User: What chemical problem does this site on the S24 family peptidase from Enterobacterales pose for a binder?

Reply: It mixes oily side chains with acidic and basic ones, spread over loops, helices and strands. A binder has to cover the nonpolar patches while accommodating the charges beside them. The structures and outcomes described here come from a structural model, so they are plausible predictions that no measurement has verified.

User: The target sequence is: MKNTNMTVNERIRTRMRELGLKNKDLSNATKASKGTVSQWVNGGNGPSSQYITPLAKILQVTEQWLLQGGTRQTPLNNETHIRRVSKIPLLTFDQAGEWSDIMNQNPELVKSWITVSEELSPFAFAVIMDNDSMVSQSGSITIPEGATIIVDPEEKPITGKIVLSYLDDKITPTIKKLSIDGNSIYLIPLNSNYKSTQISKLNQIIGVCQQILFKLP

The starting design, a 65-residue minibinder with two helices, is: SEEELKKFEKTFIQNRIGNLERYKKKAQEAIKKGSEKAKEFLELIEKSLKNHKEELKEIKEELAQ

Predicted structure:
Amino acid sequence: MKNTNMTVNERIRTRMRELGLKNKDLSNATKASKGTVSQWVNGGNGPSSQYITPLAKILQVTEQWLLQGGTRQTPLNNETHIRRVSKIPLLTFDQAGEWSDIMNQNPELVKSWITVSEELSPFAFAVIMDNDSMVSQSGSITIPEGATIIVDPEEKPITGKIVLSYLDDKITPTIKKLSIDGNSIYLIPLNSNYKSTQISKLNQIIGVCQQILFKLP
Amino acid sequence: SEEELKKFEKTFIQNRIGNLERYKKKAQEAIKKGSEKAKEFLELIEKSLKNHKEELKEIKEELAQ
């Protein structure tokens, strides 16, 4: 899902999150204005050539990776050879709705953990898709029943993203595609046999689904 | 539009702050009950709250022109 087709803006945001950097840190390091940095971070203009070297330095990446993407090599990331691993809790949907607020505070209540060879948000968790509402009939993006879904509450929910969200009248959250049209927030199943719903408030969205993992027989 | 994107970003950050404040309260309750892991998580929550509150201030200034 991510890493190979990321825009330069997405790469910048991802490294900022991984390093705990803010827009002002980039502004200070590159001498770019806050408005210019905001364009890089929020999907506007990409950095012009004068900023690439200081930006790559503060983000601790190569200039090539910053500009072109692909397989990341980081000169300061020799620990990558020691294997970076994130251990995140595997939750049921009921646990995610109740435990997403404090789930990492009480890990002894979590029966299963998933090891992922990737740096993830410290708030990330996983669920197992328990229905076929996200199975696409058209053969586009599809999430089969049984897939492990990695959810990140820190990722911004924008139209087109897959989200985990409460419904207005339900206490158990669901996974759907987000569509925002003016002030209306829609949750759209990828399976056309299911009905789209509307939610009232953006804060009902628990997190954005970042990856699916599917174990083949 | 850029203004609509900024307003939406503001709302997301406000909602995230609200959620993190709720997480903070639950972490503090777990610490009172003896959870050592809640102490570590509280530090992460407070760091994220600080970052989001600063980001919210910047967005409000940008929207104010």

In the binder's first helix, F12 rests on target E155, K156 and P157. What would you expect F12W to do to binding, if anything?

Reply: Probably strengthen it, and this variant becomes the running best. The pose shifts, and W12 keeps those neighbors while reaching target E154 and L202. The larger ring likely covers more surface in this arrangement.

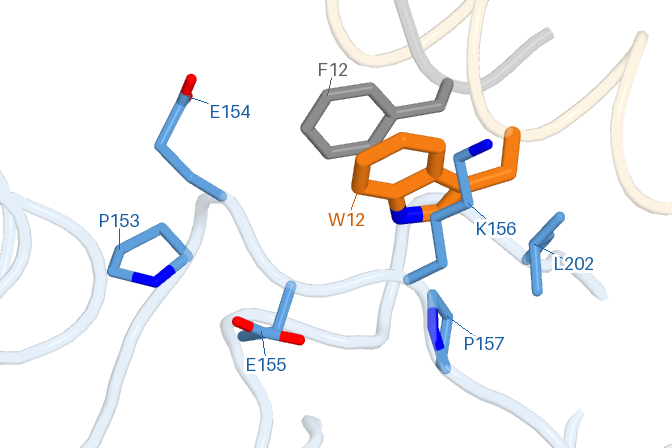
F12W beside target P153 to P157 and L202, with the old side chain gray, the new one orange and target residues blue. Each close-up shows one of several predicted models, with close polar atoms joined by dashes; only those that persist from model to model count as bonds in the text.

User: Binder N15, in the same helix, lies against target N203. Would the N15D variant be preferred over the running best?

Reply: No, neither is predicted to bind better, so the swap is set aside. D15 still meets N203, suggesting that the similarly shaped acid serves as well as the amide.

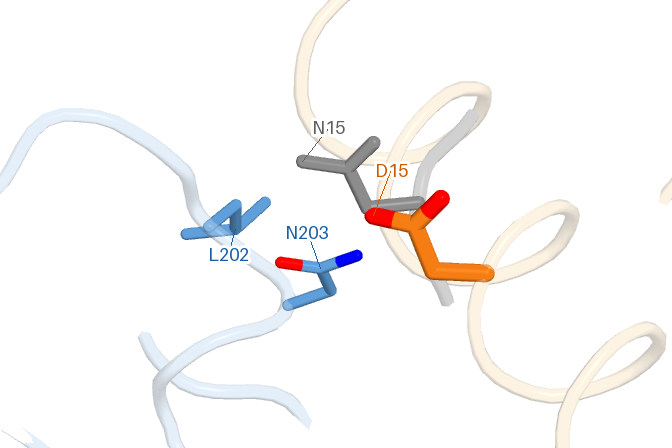
N15D beside target L202 and N203.

User: Binder K26 forms a salt bridge with target D101, I45 in the second helix touches target F123, and K50 has no steady partner. Do K26M, I45M and K50R bring stronger binding?

Reply: No, predicted binding roughly matches the running best, which stays. M26 touches D101 without the charge pairing, M45 keeps F123, and R50 remains free. That salt bridge seems dispensable, unless another swap offsets its loss.

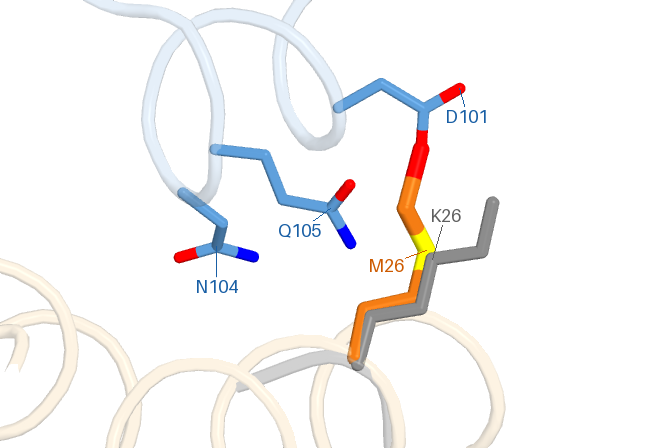
K26M near target D101, N104 and Q105, with the old binder laid onto the new pose.

User: Binder E4 grazes target G182, R16 rests on target P153 and pairs with E154, and binder E55 pairs with target K156. Could E4Q, R16N and E55D cost the binder some grip?

Reply: Yes, the predicted grip loosens drastically, and the variant is dropped. No reliable pose emerges. Asparagine lacks arginine's charge and reach, and aspartate is shorter than glutamate, so both salt bridges may suffer, though no swap can be singled out.

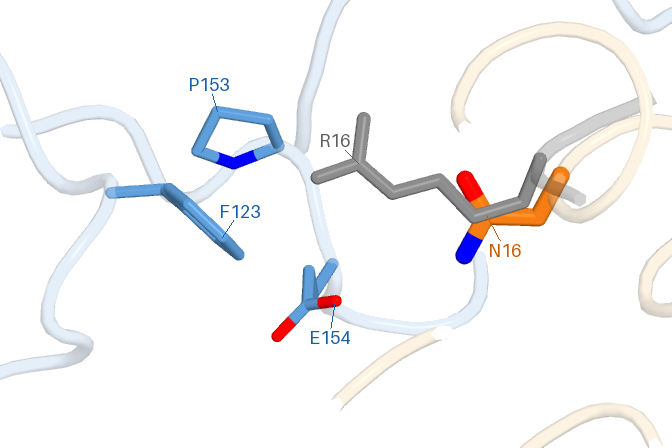
R16N near target F123, P153 and E154.

User: Binder Y23 touches target S100, I45 touches target F123, H52 hydrogen-bonds to target E154, and binder E54 has no steady contact. Is binding worse or better with Y23E, I45R, H52E and E54L?

Reply: Far worse, by prediction, so none is kept. The model cannot place this binder confidently. An acid facing E154 or a charge against F123 could be responsible, but the swaps are not separated.

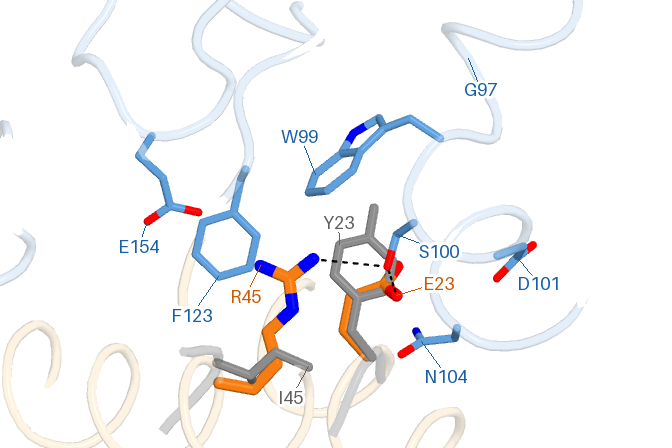
Y23E and I45R among target W99, S100, D101, N104, F123 and E154.

User: Binder R16 pairs with target E154, I45 meets target F123, and binder E58 holds nothing steadily. What would you expect from R16E, I45L and E58I?

Reply: Probably weaker binding, so the running best stands. E16 puts a negative charge near E154, and repulsion is a likely contributor. L45 keeps F123 and I58 stays free. Elsewhere the binder gains target W99 and P107, but loses L202, N203 and the contact between its own L20 and F123.

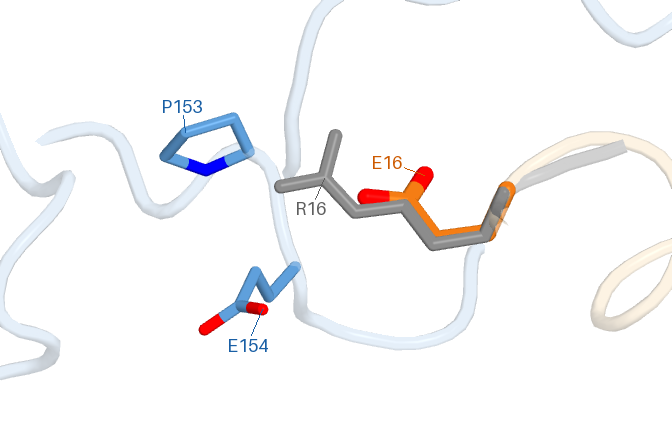
R16E near target P153 and E154, with the old binder laid onto the new pose.

User: Binder E55, late in the second helix, forms a salt bridge with target K156. Would E55K be preferred for engaging the target?

Reply: No, the two are predicted to bind about equally, and E55 stays. K55 has no steady target contact. Its flexible side chain may simply turn away, and the lost bridge apparently contributes little.

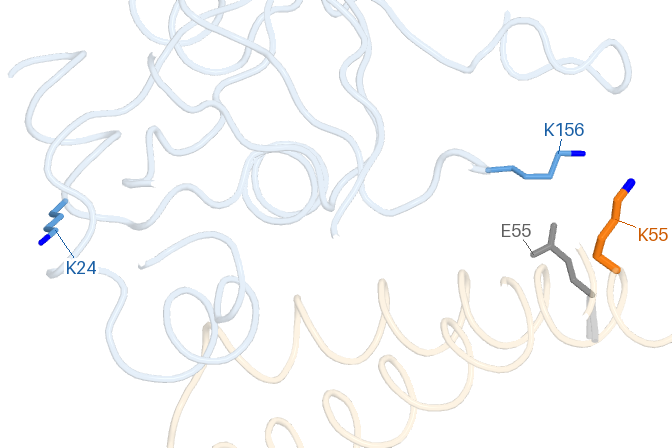
E55K with target K24 and K156.

User: Binder W12 covers target E154 to P157 and L202, Y23 touches target S100, S35 in the binder's loop brushes target N104, and K47 has no steady partner. Do W12Y, Y23T, S35N and K47Y strengthen binding?

Reply: No, predicted binding weakens sharply, and the variant is discarded. Without a dependable pose, contacts cannot explain it. Shrinking two interface aromatics together may play a part.

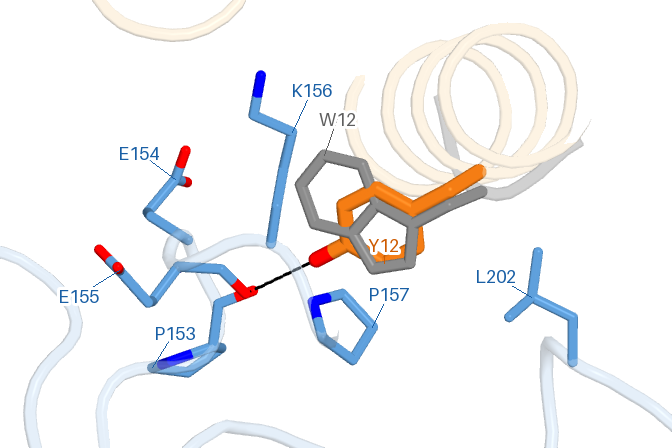
W12Y beside target P153 to P157 and L202.

User: Next are W12E, E43W, S48Y and E55Q. Binder W12 covers that same patch, E43 is free, S48 touches target F123 and hydrogen-bonds to E154, and binder E55 pairs with target K156. Could these cost some grip?

Reply: Yes, the modelled grip is far looser, with no trustworthy pose, and nothing carries forward. Possibly E12 trades nonpolar packing for repulsion from target E154 and E155, or Y48 crowds a spot that fits serine.

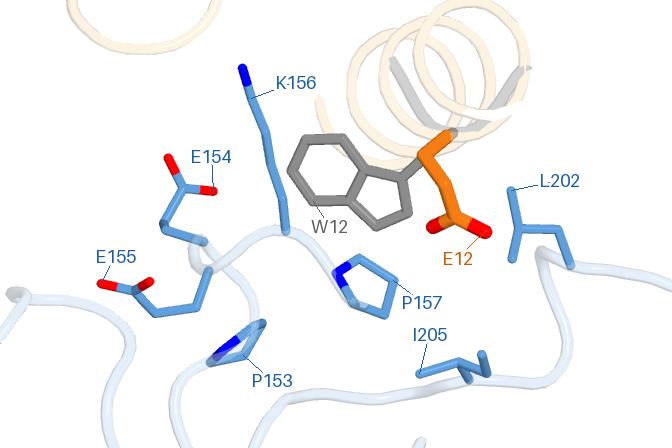
W12E near target P153 to P157, L202 and I205, with the variant laid onto the earlier design's pose.

User: Binder E3 has no steady contact, N15 touches target N203, Y23 touches target S100, and K37 now only skims target M103. Is binding worse or better with E3K, N15D, Y23E and K37A?

Reply: Better, by prediction, making this the running best. E23 adds a hydrogen bond to S100, despite lying near acidic target D101. The other swaps leave their contacts unchanged, while binder E9 loses its salt bridge to target K156. The hydrogen bond may help, but only N15D has been seen alone, and it was neutral.

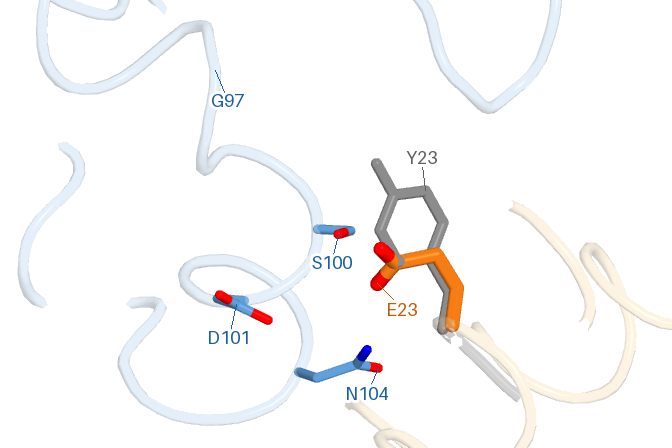
Y23E near target G97, S100, D101 and N104.

User: Binder I59, toward the end of the second helix, has no steady target contact. What would you expect I59V to do?

Reply: Probably nothing, and I59 stays. V59 is equally uninvolved, so trimming a carbon here likely leaves the interface alone.

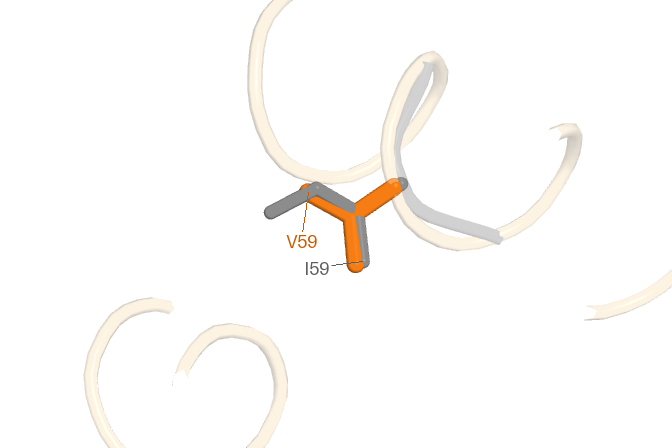
I59V, with the old binder laid onto the new pose and no target residue close enough to draw.

User: Binder L44, in the second helix, rests against target P122. Would L44D be preferred over the running best?

Reply: Yes, it is predicted to bind better and becomes the running best. D44 still rests on P122, so the contacts do not explain the gain. The position apparently does not require an oily side chain.

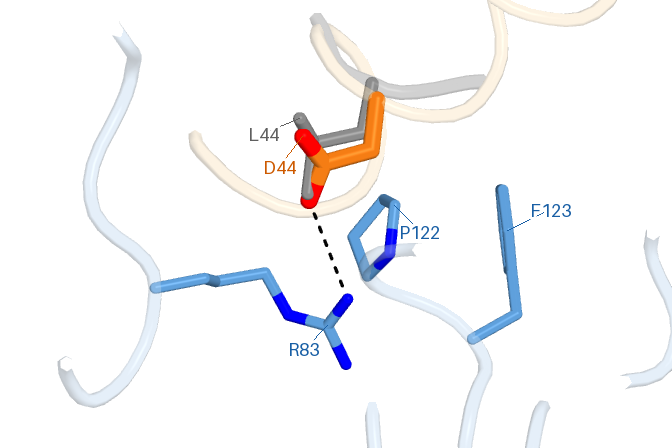
L44D near target R83, P122 and F123.

User: Binder R16 still lies on target P153 and pairs with E154. Does R16H bring about stronger binding?

Reply: No, predicted binding weakens, so R16 stays. H16 hydrogen-bonds to E154 but gives up the salt bridge and P153. Binder W12 loses target E154 and L20 loses target F123, although binder D44 gains F123. Shorter and mostly neutral, histidine likely cannot replace arginine's reach and charge.

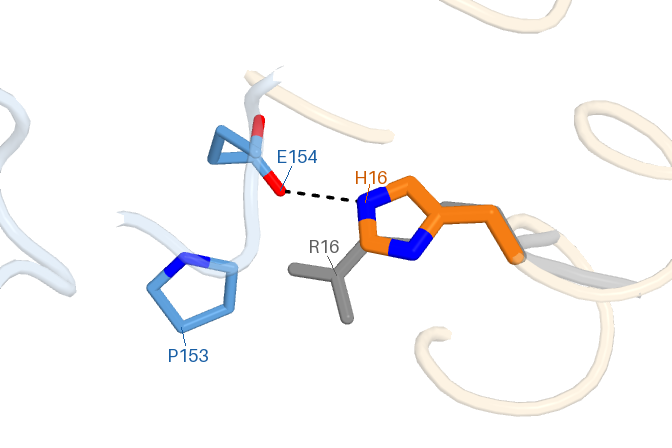
R16H near target P153 and E154, with the old binder laid onto the new pose.

User: Binder I45 leans on target F123. Could I45V cost some grip?

Reply: No, the predicted grip stays about as before, and I45 is retained. V45 still reaches the ring, so a smaller nonpolar side chain seems sufficient.

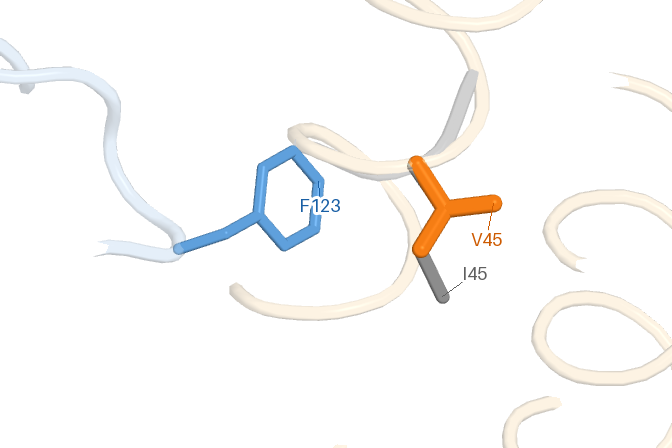
I45V beside target F123, with the old binder laid onto the new pose.

User: Binder Q28, in the first helix, has no steady target partner. Is binding worse or better with Q28K?

Reply: Neither, by prediction, and the running best stands. K28 finds no partner either, and its charge is probably too distant to matter.

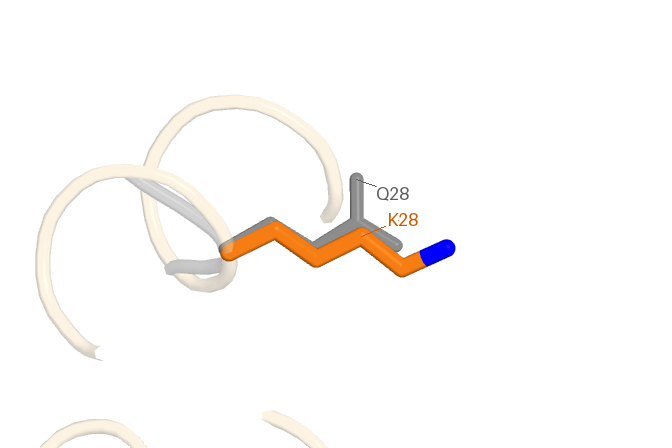
Q28K, with the old binder laid onto the new pose and no target residue within drawing range.

User: Binder W12 spans target E154 to P157 and L202, I45 touches target F123, and H52 hydrogen-bonds to target E154. What would you expect from W12F, I45Y and H52W?

Reply: Probably stronger binding, and this becomes the running best. The pose shifts. F12 touches only K156 and P157, but W52 keeps the hydrogen bond and lies against E154 and K156. Y45 keeps F123 and hydrogen-bonds to target N104. Binder D44 gains F123, while binder F41 leaves target S100, N104 and F123. Tryptophan at 52 may take over some coverage from position 12, though no swap can be credited alone.

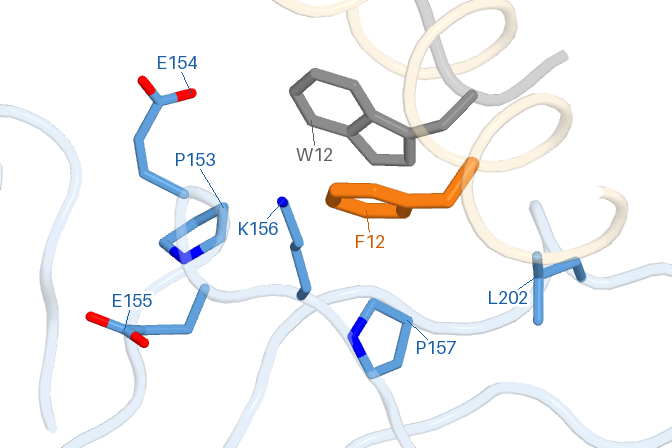
W12F beside target P153 to P157 and L202.

User: Binder R16 holds target P153 and E154, L20 touches target F123, and binder E43 has no steady contact. Would a variant with R16T, L20E and E43P be preferred?

Reply: No, the running best is predicted to bind far better and remains. In a shifted pose, T16 and P43 have no steady partners, E20 sits near acidic E154, and binder E23 lies close to target D101. Binder L5 gains target I180, and F12 replaces T11 on target L202. The lost salt bridge, charge repulsion and a helix-disrupting proline could all contribute.

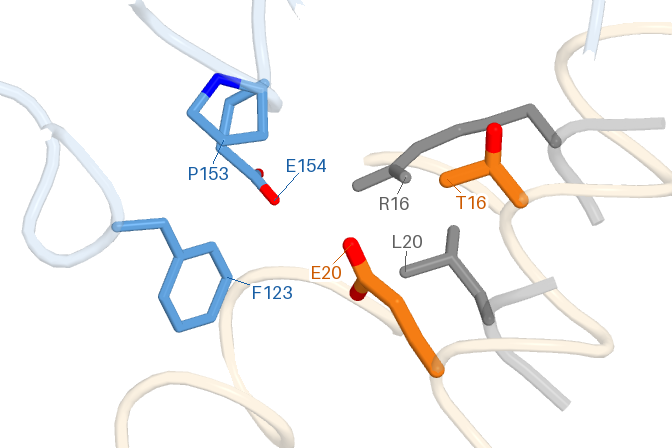
L20E and R16T near target F123, P153 and E154.

User: Binder F41 now rests on target W99 and M103, E46 is free, and S48 touches target F123 and hydrogen-bonds to E154. Do F41M, E46Q and S48W bring stronger binding?

Reply: No, predicted binding weakens, and they are dropped. The pose moves: M41 meets W99 and F123, Q46 stays free, and W48 spreads over target S121 to F123 and E154 without the hydrogen bond. Binder R16 slips from target P153 toward E154, A37 reaches target P107, and E23 lies near target D101. Bulk at 48 may displace a better fit.

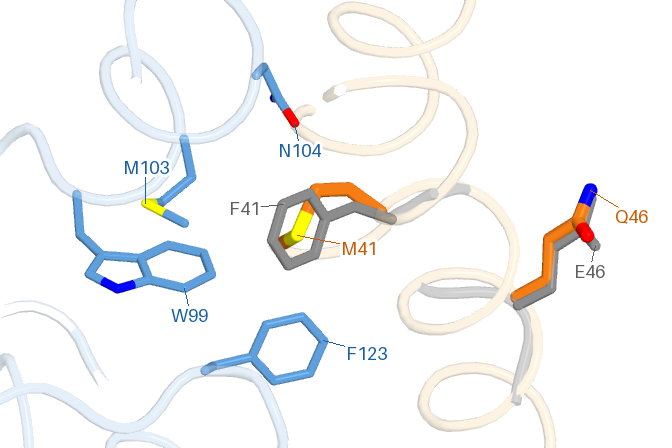
F41M and E46Q near target W99, M103, N104 and F123, with the old binder laid onto the new pose.

User: Which design is best overall?

Reply: The one carrying E3K, N15D, Y23E, K37A, L44D, I45Y and H52W, with position 12 back to phenylalanine. It has a confidently modelled interface and is predicted to bind far better than the start.

Its sequence is: SEKELKKFEKTFIQDRIGNLEREKKKAQEAIKKGSEAAKEFLEDYEKSLKNWKEELKEIKEELAQ

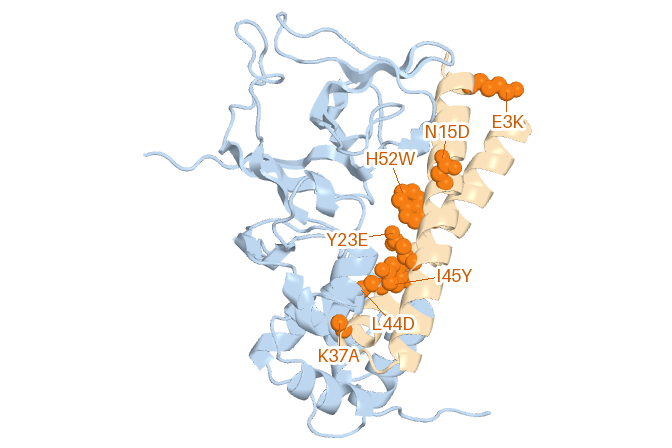
The whole final complex, with the target pale blue, the binder pale orange and side chains that differ from the start as orange spheres.

User: What does this target want from a binder?

Reply: The predictions favor surrounding target E154 with binder R16 for a salt bridge, and S48 and W52 for hydrogen bonds. The evidence is clearest for arginine, since every variant replacing it fares worse.

They also favor phenylalanine or tryptophan at binder 12 against target K156 and P157, and nonpolar packing by binder F8 near target I180, L20 on target F123, and F41 on target W99 and M103. Binder 45 accepts several uncharged side chains against F123, with tyrosine also reaching target N104. Aspartate beats leucine at binder 44, and E23 suits target S100 in the combination kept. The salt bridges from binder K26 and E55 seem optional.

The predictions argue against shortening R16 and, more tentatively because those swaps come in groups, against acids at binder 12, 16, 20 or 52, bulky rings at 48, and proline within the second helix.